A methionine, flexible and hydrophobic, closes the target chain shown here and lies in the site that a nanobody (VHH) is being designed to recognize. The target is an AlpA family phage regulatory protein from Vibrio.

Target sequence: MNTGNQMITNTGTTIEPLTITTREVLETTGFSRSTLTRQEANNGFPKATVARGMYSRKAVYDWLRENGLM

Starting nanobody sequence: QVQLQESGGGLVQAGGSLRLSCAASGSTSSILGNGWYRQAPGKEREQVAGITSGGLTSYADSVKGRFTISRDNDTVYLQMNSLKPEDTAVYYCAAAALLPDGTGLIPKYWGQGTQVTVSS

Here is the predicted structure of the unmutated complex.
């Protein structure tokens, strides 16, 4: 299993942590860093409220679904 | 502008398989996510599967384990296995793209739809 807190996710392939780092957000979404910053500022992308550089995985995935990215 | 064209729909018996394709053209480098949706008569359009530019996938519970979304360059696929009569619907591909200035997302671009009919 990967790093961080482990949990079954809706992807059904691996146990994923409840949190997701900025690095993982960029890798999994394909966003550039500037795109992520602009979506956080302007388009309601979840803020890193768990800790600096750490997002709720559920909130990020929900946002992606709501915006048609997954 | 992005244009999407679905293909691969048709009539298939229950238990069978179909592979849908969605070819994208135009400003495809701005696409950050793709999806497949379906709409049966008298029902609301529902998301079936999605894939981000980074390769993260999601599926509706009703198709998990039977359908697989994938992407190769500008073509997105939906492999549909173990088809059931309740999968009968018009299937639409969609793409979400970044606005030119990067401030937001353009609402989904949609294909015209391809009919999938699963007979018992």
């Amino acid at each position: 299993m990967n790093t961080g807190n482990q949990m079954i996710t809706n992807t059904g392939t691996t146990i994923e942590p409840l949190t997701i780092t900025t690095r993982e957000v960029l890798e999994t979404t394909g966003f550039s860093r500037s795109t992520l910053t602009r979506q956080e500022a302007n388009n309601g992308f979840p803020k890193a409220t768990v800790a600096r550089g750490m997002y709720s995985r559920k909130a990020v995935y929900d946002w992606l679904r709501e915006n048609g990215l997954m | 502008q992005v244009q999407l064209q679905e293909s691969g729909g048709g009539l298939v018996q229950a238990g069978g398989s179909l592979r849908l394709s969605c070819a994208a053209s135009g400003s495809t480098s701005s696409i950050l996510g793709n999806g497949w949706y379906r709409q049966a008569p008298g029902k609301e359009r529902e998301q079936v599967a999605g894939i981000t530019s980074g390769g993260l996938t999601s599926y509706a519970d009703s198709v998990k384990g039977r359908f697989t979304i994938s992407r190769d360059n500008d073509t997105v696929y939906l492999q549909m296995n173990s088809l059931k009569p309740e999968d009968t619907a018009v299937y639409y591909c969609a793409a979400a793209a970044l606005l030119p200035d990067g401030t937001g997302l353009i609402p989904k671009y949609w294909g015209q739809g391809t009919q999938v009919t699963v007979s018992s």

Every structure and every verdict on binding here comes from computation, not experiment. Residues are numbered sequentially along each chain, without an antibody numbering scheme.

In the starting model, the binder's CDR2 lies against target T28, T29, L69 and the terminal M70, whose backbone also takes a hydrogen bond from framework residue Q47. In CDR1, L32 rests on target F31, while in CDR3, A96 and L105 cover target N67 to L69. Each round mutates the parent sequence, meaning the best design so far.

Round 1 combines L32F and G33Y in CDR1 with S53Q in CDR2, and the modelled interaction gets weaker. F32 keeps the contact with target F31, both new rings reach target L69, and position 53 stays peripheral. However, binder T52 loses its packing against target T29 and its backbone hydrogen bond to L69, and binder Q47 releases target M70. The added bulk may shift CDR2, at a cost that new contacts elsewhere do not repay.

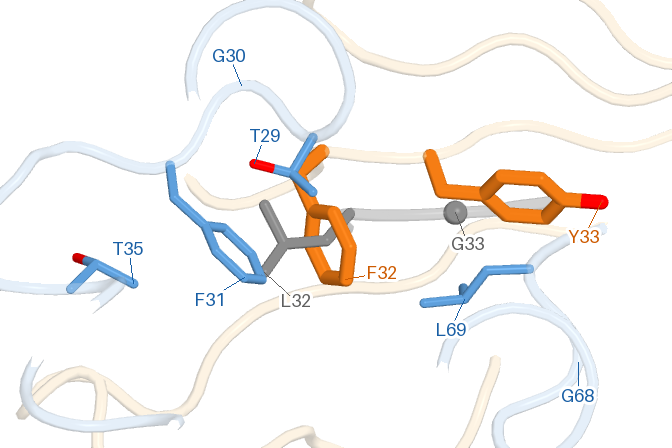
L32F and G33Y near target F31 and L69, with old side chains in gray, new ones in orange and target residues in blue. Here and below, any dashes link polar atoms that lie close in one sampled model; the text counts only contacts that most of the models share.

Round 2 pairs L56Y in CDR2 with T103A in CDR3. By the model, this variant is far less likely to bind. In the parent sequence, L56 lies against target T28, Y61 and M70, whereas T103 only grazes target R38, Q39 and N42. The variant cannot be placed reliably, so neither mutation can be singled out.

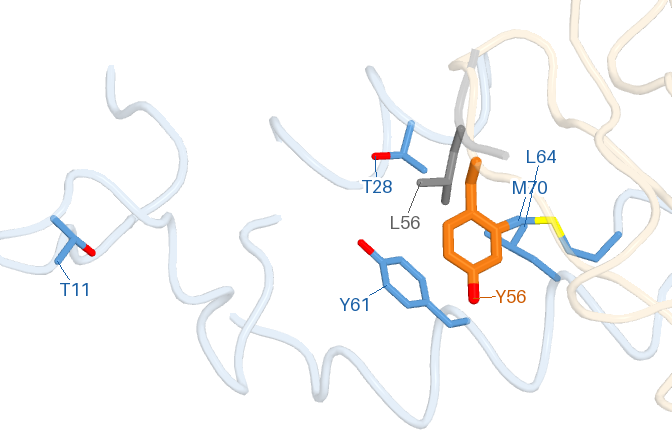
L56Y with target T28, Y61, L64 and M70.

In round 3, L56Y comes with G33A and L105K, and the predicted interaction weakens. A33 reaches target L69, and Y56 keeps target T28 and M70 but loses Y61. In CDR3, K105 gives up the leucine's packing against target N67 and L69 and merely brushes N43. Trading a hydrophobic contact for a charged side chain is a plausible cost, though it is not tested alone.

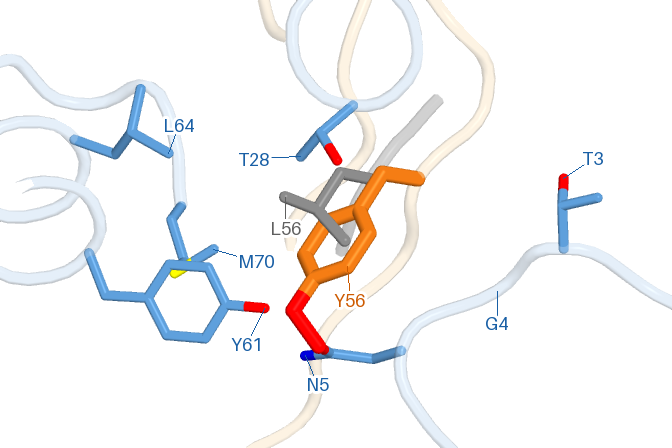
L56Y beside target T28, Y61 and M70.

Round 4 puts two serines into CDR2, T52S and G54S. The modelled interaction becomes much weaker. Binder T52 normally hydrogen bonds to the backbones of target T28 and L69 and packs against T29 and M70, while binder G54 pairs its backbone with that of target T29. No dependable arrangement emerges for the variant. Serine retains threonine's hydroxyl but lacks its methyl group, and it allows fewer backbone shapes than glycine; either difference could matter.

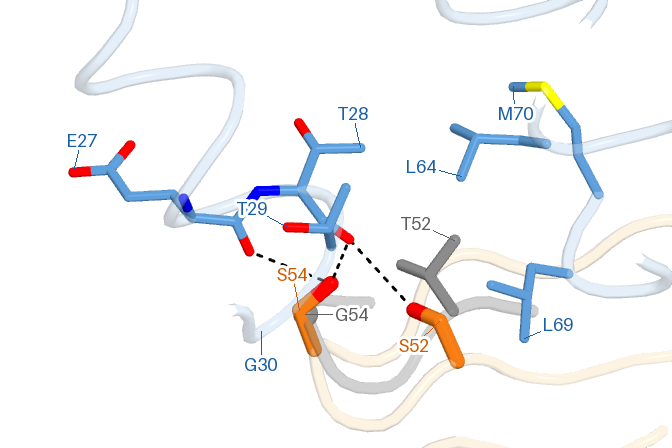
T52S and G54S with target T28, T29, L69 and M70.

G50M and S53N, both in CDR2, make up round 5, and the model finds binding far less likely. Binder G50 is only just in touch with target M70, as S53 is with target T29 and G30. The variant's position is uncertain, but a light contact need not mean spare room, and methionine may be too large here.

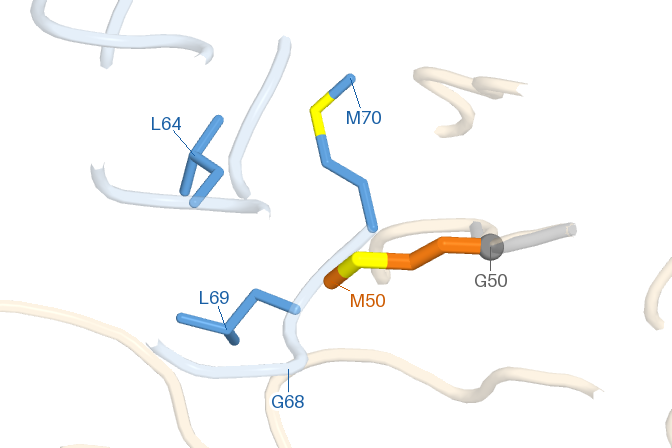
G50M, laid onto the parent's pose, near target G68, L69 and M70.

Round 6 introduces L32Y and T52Y, which sharply weaken the computed interaction. The tyrosines replace the leucine on target F31 and the threonine beside target T28 and T29, and no trustworthy complex results. A large ring probably fits poorly where T52 lies close to the target backbone, although L32Y may contribute.

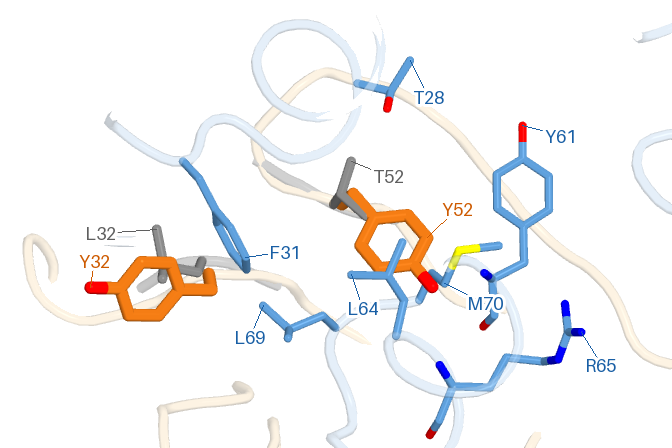
T52Y and L32Y, superimposed on the parent's pose, with target T28, F31, L69 and M70.

Round 7 makes the single mutation T52V, and the design is less likely to bind, by the model. Valine has nearly the shape of threonine, with a methyl in place of the hydroxyl. It packs against target T28, T29, L69 and M70, but the hydrogen bonds from position 52 to T28 and L69 disappear. New bonds from binder S53, G54 and G102 do not compensate. This isolated change suggests that the site favors the hydroxyl as well as the shape.

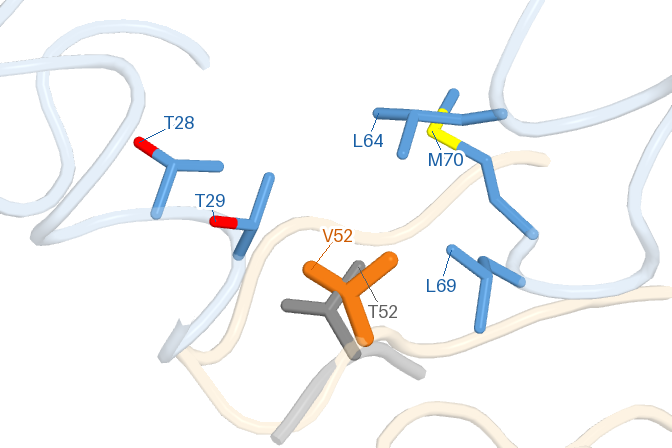
T52V among target T28, T29, L69 and M70.

With G50F and T103L in round 8, predicted binding falls steeply. Both original residues make only glancing contacts, G50 with target M70 and T103 with the target helix carrying R38, Q39 and N42. The model settles on no clear placement. Crowding at position 50 is one possible cause, and a hydrophobic leucine facing polar residues is another.

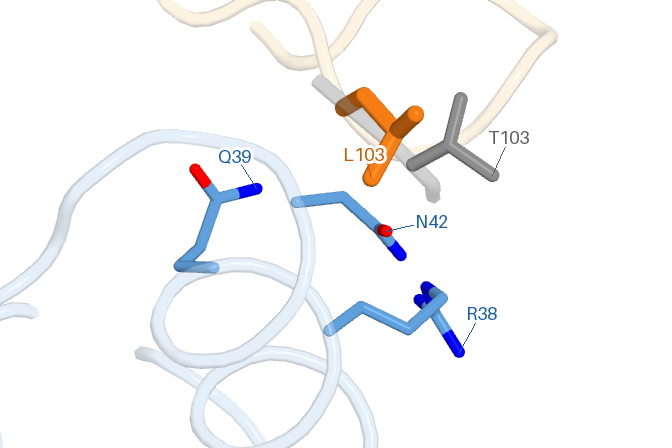
T103L beside target R38, Q39 and N42.

Round 9 alters CDR2 through G50D, T57P and S58R. The modelled interaction is far weaker. All three positions border target M70 in the parent sequence, with S58 packed against it, and the variant's contacts cannot be assigned. Two charges may be poor neighbors for methionine, and proline could also distort the binder's backbone.

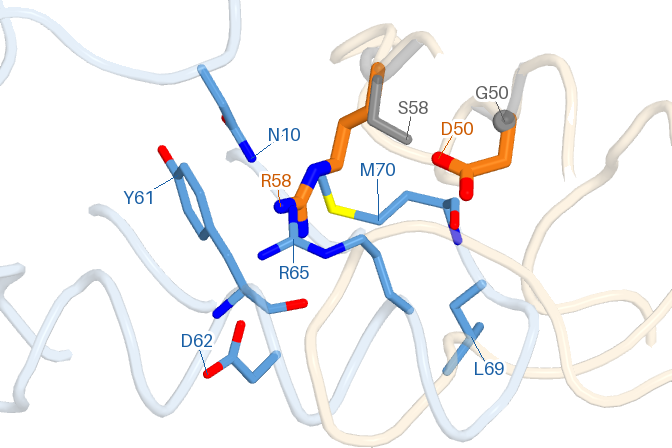
S58R and G50D, laid onto the parent's pose, near target Y61, R65 and M70.

Round 10 couples G50D with L105Y, leaving the design much less likely to bind in the model. With no reliable complex to inspect, the cause remains open. Aspartate would be costly to bury beside target M70, and tyrosine may not reproduce the leucine's fit against target N67 and L69.

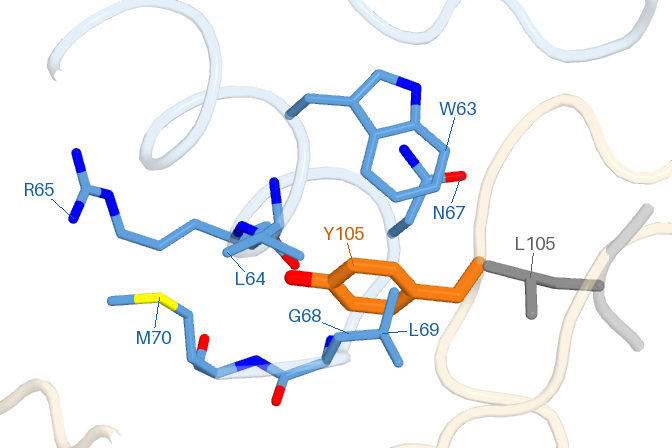
L105Y, overlaid on the parent's pose, with target W63, N67 and L69.

In round 11, G104K alone changes CDR3, and the modelled interaction gets weaker. The glycine skims target Q39 and N43, whereas the lysine packs against N43. Binder G54 and L105 gain contacts too, so the contacts do not explain the decline. The loop may benefit from glycine's flexibility.

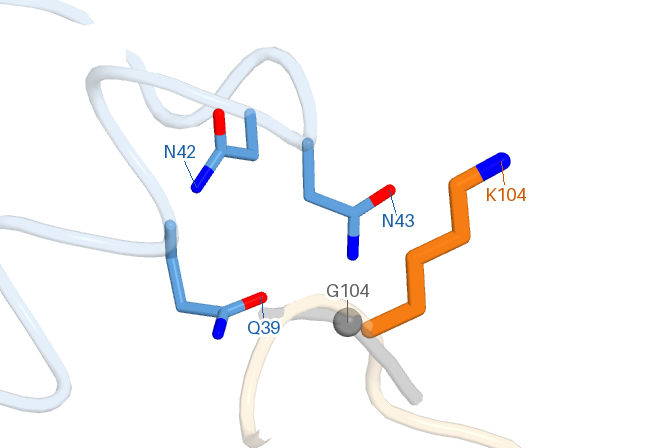
G104K with target Q39, N42 and N43.

Round 12 brings G54A, T57L and S58T into CDR2. Binding becomes far less likely, by the model. The mutations affect the backbone partner of target T29 and two neighbors of target M70, and the variant finds no convincing position. As in round 4, a side chain at position 54 may disturb the turn, but the accompanying mutations prevent a firm conclusion.

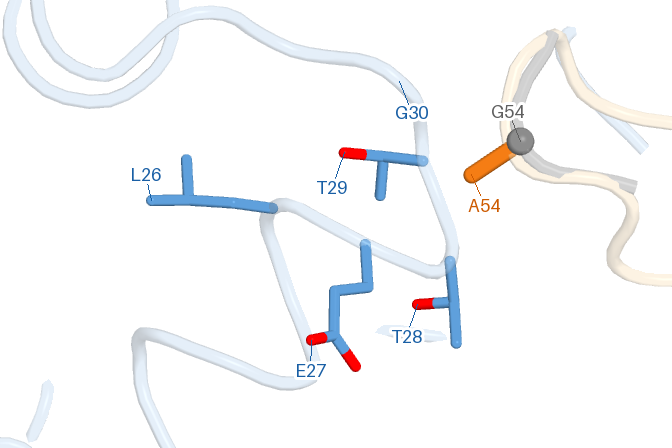
G54A, placed on the parent's pose, beside target T28, T29 and G30.

Round 13 makes one mutation in CDR3, K108Q, and the modelled interaction gets stronger. Lysine and glutamine alike scarcely reach target G68, but binder T103 now packs against target N42. Removing the positive charge may help indirectly, perhaps by letting the loop settle differently. This variant replaces the starting design as the parent sequence.

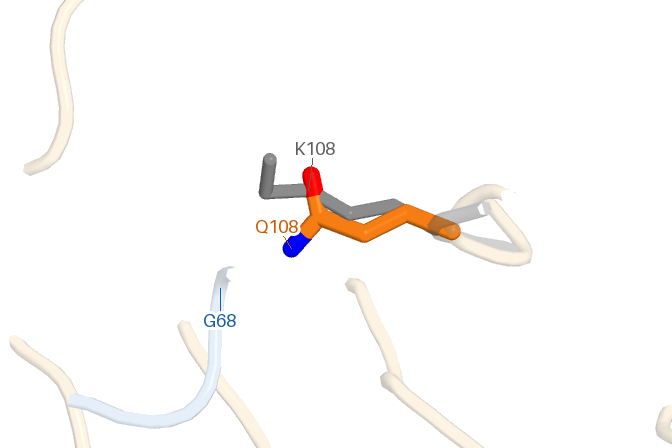
K108Q near target G68.

Round 14 adds S53R, L99I and G102R, and the result is more likely to bind, by the model. R53 packs against target G30, which serine only approached. Position 99 has no lasting target contact before or after, and R102 loses the glycine's backbone hydrogen bond to target Q39, only skirting R38 and N42.

Their neighbors also adjust. Binder G104 gains backbone hydrogen bonds to target Q39 and N43, binder G54 switches from target T29 to T28, and binder T103 and L105 lose some packing. The gain may come from R53 or from the rearranged CDR3, and all three mutations are carried forward.

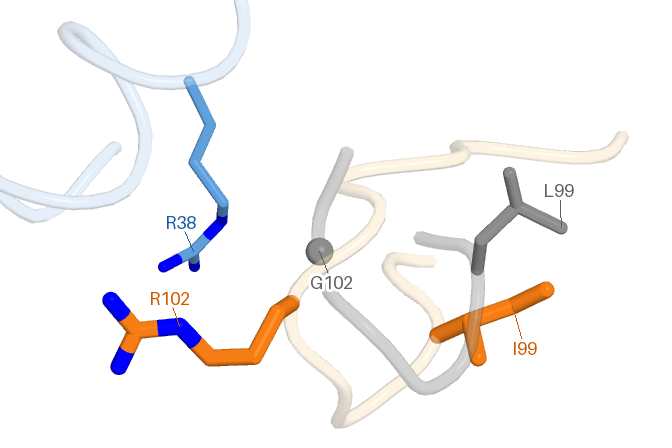
G102R and L99I with target R38.

Round 15 tries G50R, G104R and I106P, and the computed interaction weakens greatly. R50 packs against target G68 and M70 and hydrogen bonds to the M70 backbone, while binder Q47 and T52 each lose a bond. In CDR3, R104 forfeits the backbone bonds to target Q39 and N43, and P106 loses the isoleucine's packing against target F31, Q39 and L69. The detachment of this stretch probably outweighs anything R50 adds.

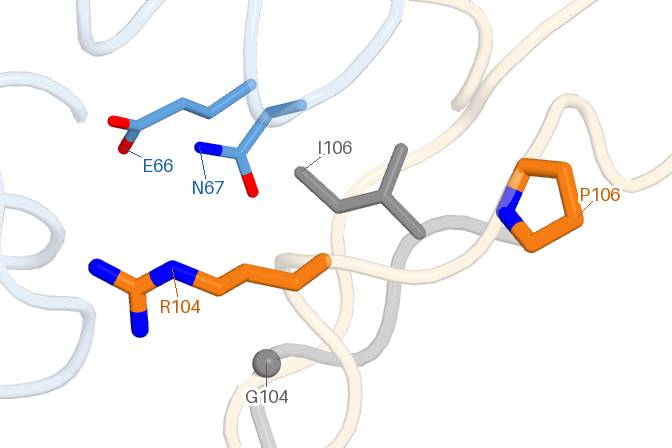
I106P and G104R near target E66 and N67, with the parent binder laid onto the new pose.

L32S and L98S follow in round 16, making binding much less likely in the model. In the parent sequence, L32 covers target F31 and L69, and L98 in CDR3 leans on target T35. The variant has no well-defined placement. Small polar serines presumably cannot replace that hydrophobic surface, although the two losses cannot be separated.

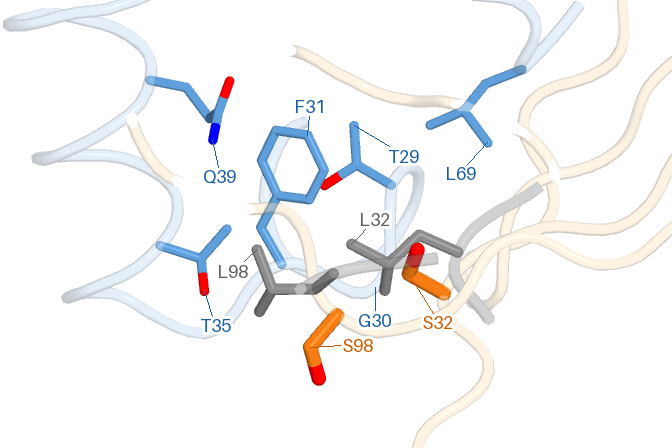
L32S and L98S with target F31, T35 and L69.

Round 17 changes CDR2 with R53Y, G54A and S58N. The modelled interaction gets far weaker. The original residues meet target G30, T28 and M70, respectively, and their replacements cannot be located with confidence. Every variant lacking G54 has fared badly, consistent with a need for glycine, though each carries other mutations.

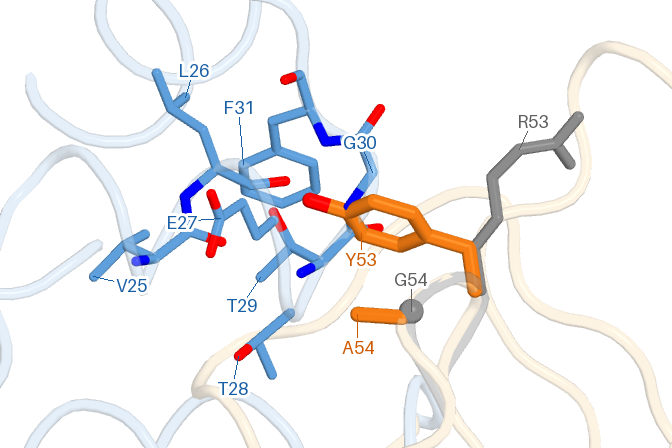
R53Y and G54A, superimposed on the parent's pose, along target T28, T29 and G30.

Round 18 combines G50A with P107T, and the modelled interaction strengthens. The alanine packs against target M70, while position 107 in CDR3 remains without a steady contact. Binder R53 and G54 gain backbone hydrogen bonds to target T29. Binder T52 now packs against target L69 instead of bonding to it, and both T52 and Q47 give up their contacts with target M70. A methyl group may fill a space that suits none of the larger residues tried at position 50, but P107T could share the credit. Both mutations are kept.

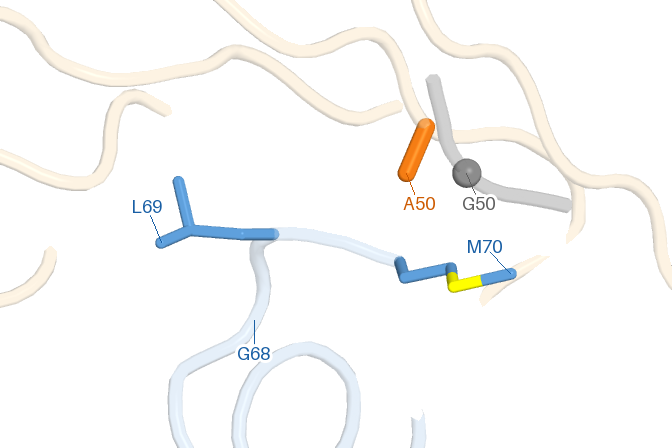
G50A beside target G68, L69 and M70.

The round 18 design is the best overall. It carries G50A, S53R, L99I, G102R, P107T and K108Q, its interface is confidently predicted, and by the model it is far more likely to bind than the starting nanobody.

Final sequence: QVQLQESGGGLVQAGGSLRLSCAASGSTSSILGNGWYRQAPGKEREQVAAITRGGLTSYADSVKGRFTISRDNDTVYLQMNSLKPEDTAVYYCAAAALIPDRTGLITQYWGQGTQVTVSS

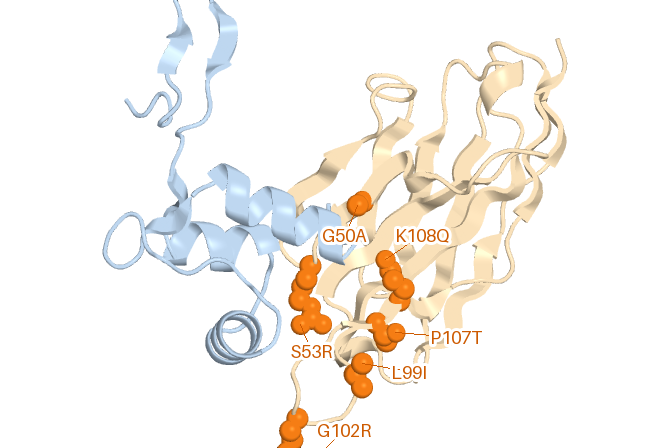
The whole final complex, with the target in pale blue, the binder in pale orange and the side chains that differ from the start as orange spheres.

The predictions favor a binder whose CDR2 fits closely against target T28 to G30 and around L69 and M70. Threonine at binder position 52 supplies both packing and a hydrogen bond, while R53 and G54 pair their backbones with target T29. Binder A50, L56 and S58 surround the target's methionine with uncharged side chains. Hydrophobic residues complete the packing, with binder L32 on target F31, A96 on target L69, and I106 on target W63 and N67. The target's polar Q39 and N42 are met by the backbone of binder G104 and T103.

Single mutations give the clearest guidance: the model prefers threonine to valine at binder position 52, glycine to lysine at 104, and glutamine to lysine at 108. With less certainty, the combined mutations argue against anything larger than alanine at 50, any side chain at 54, proline at 106, and aromatic or polar replacements for the interface leucines.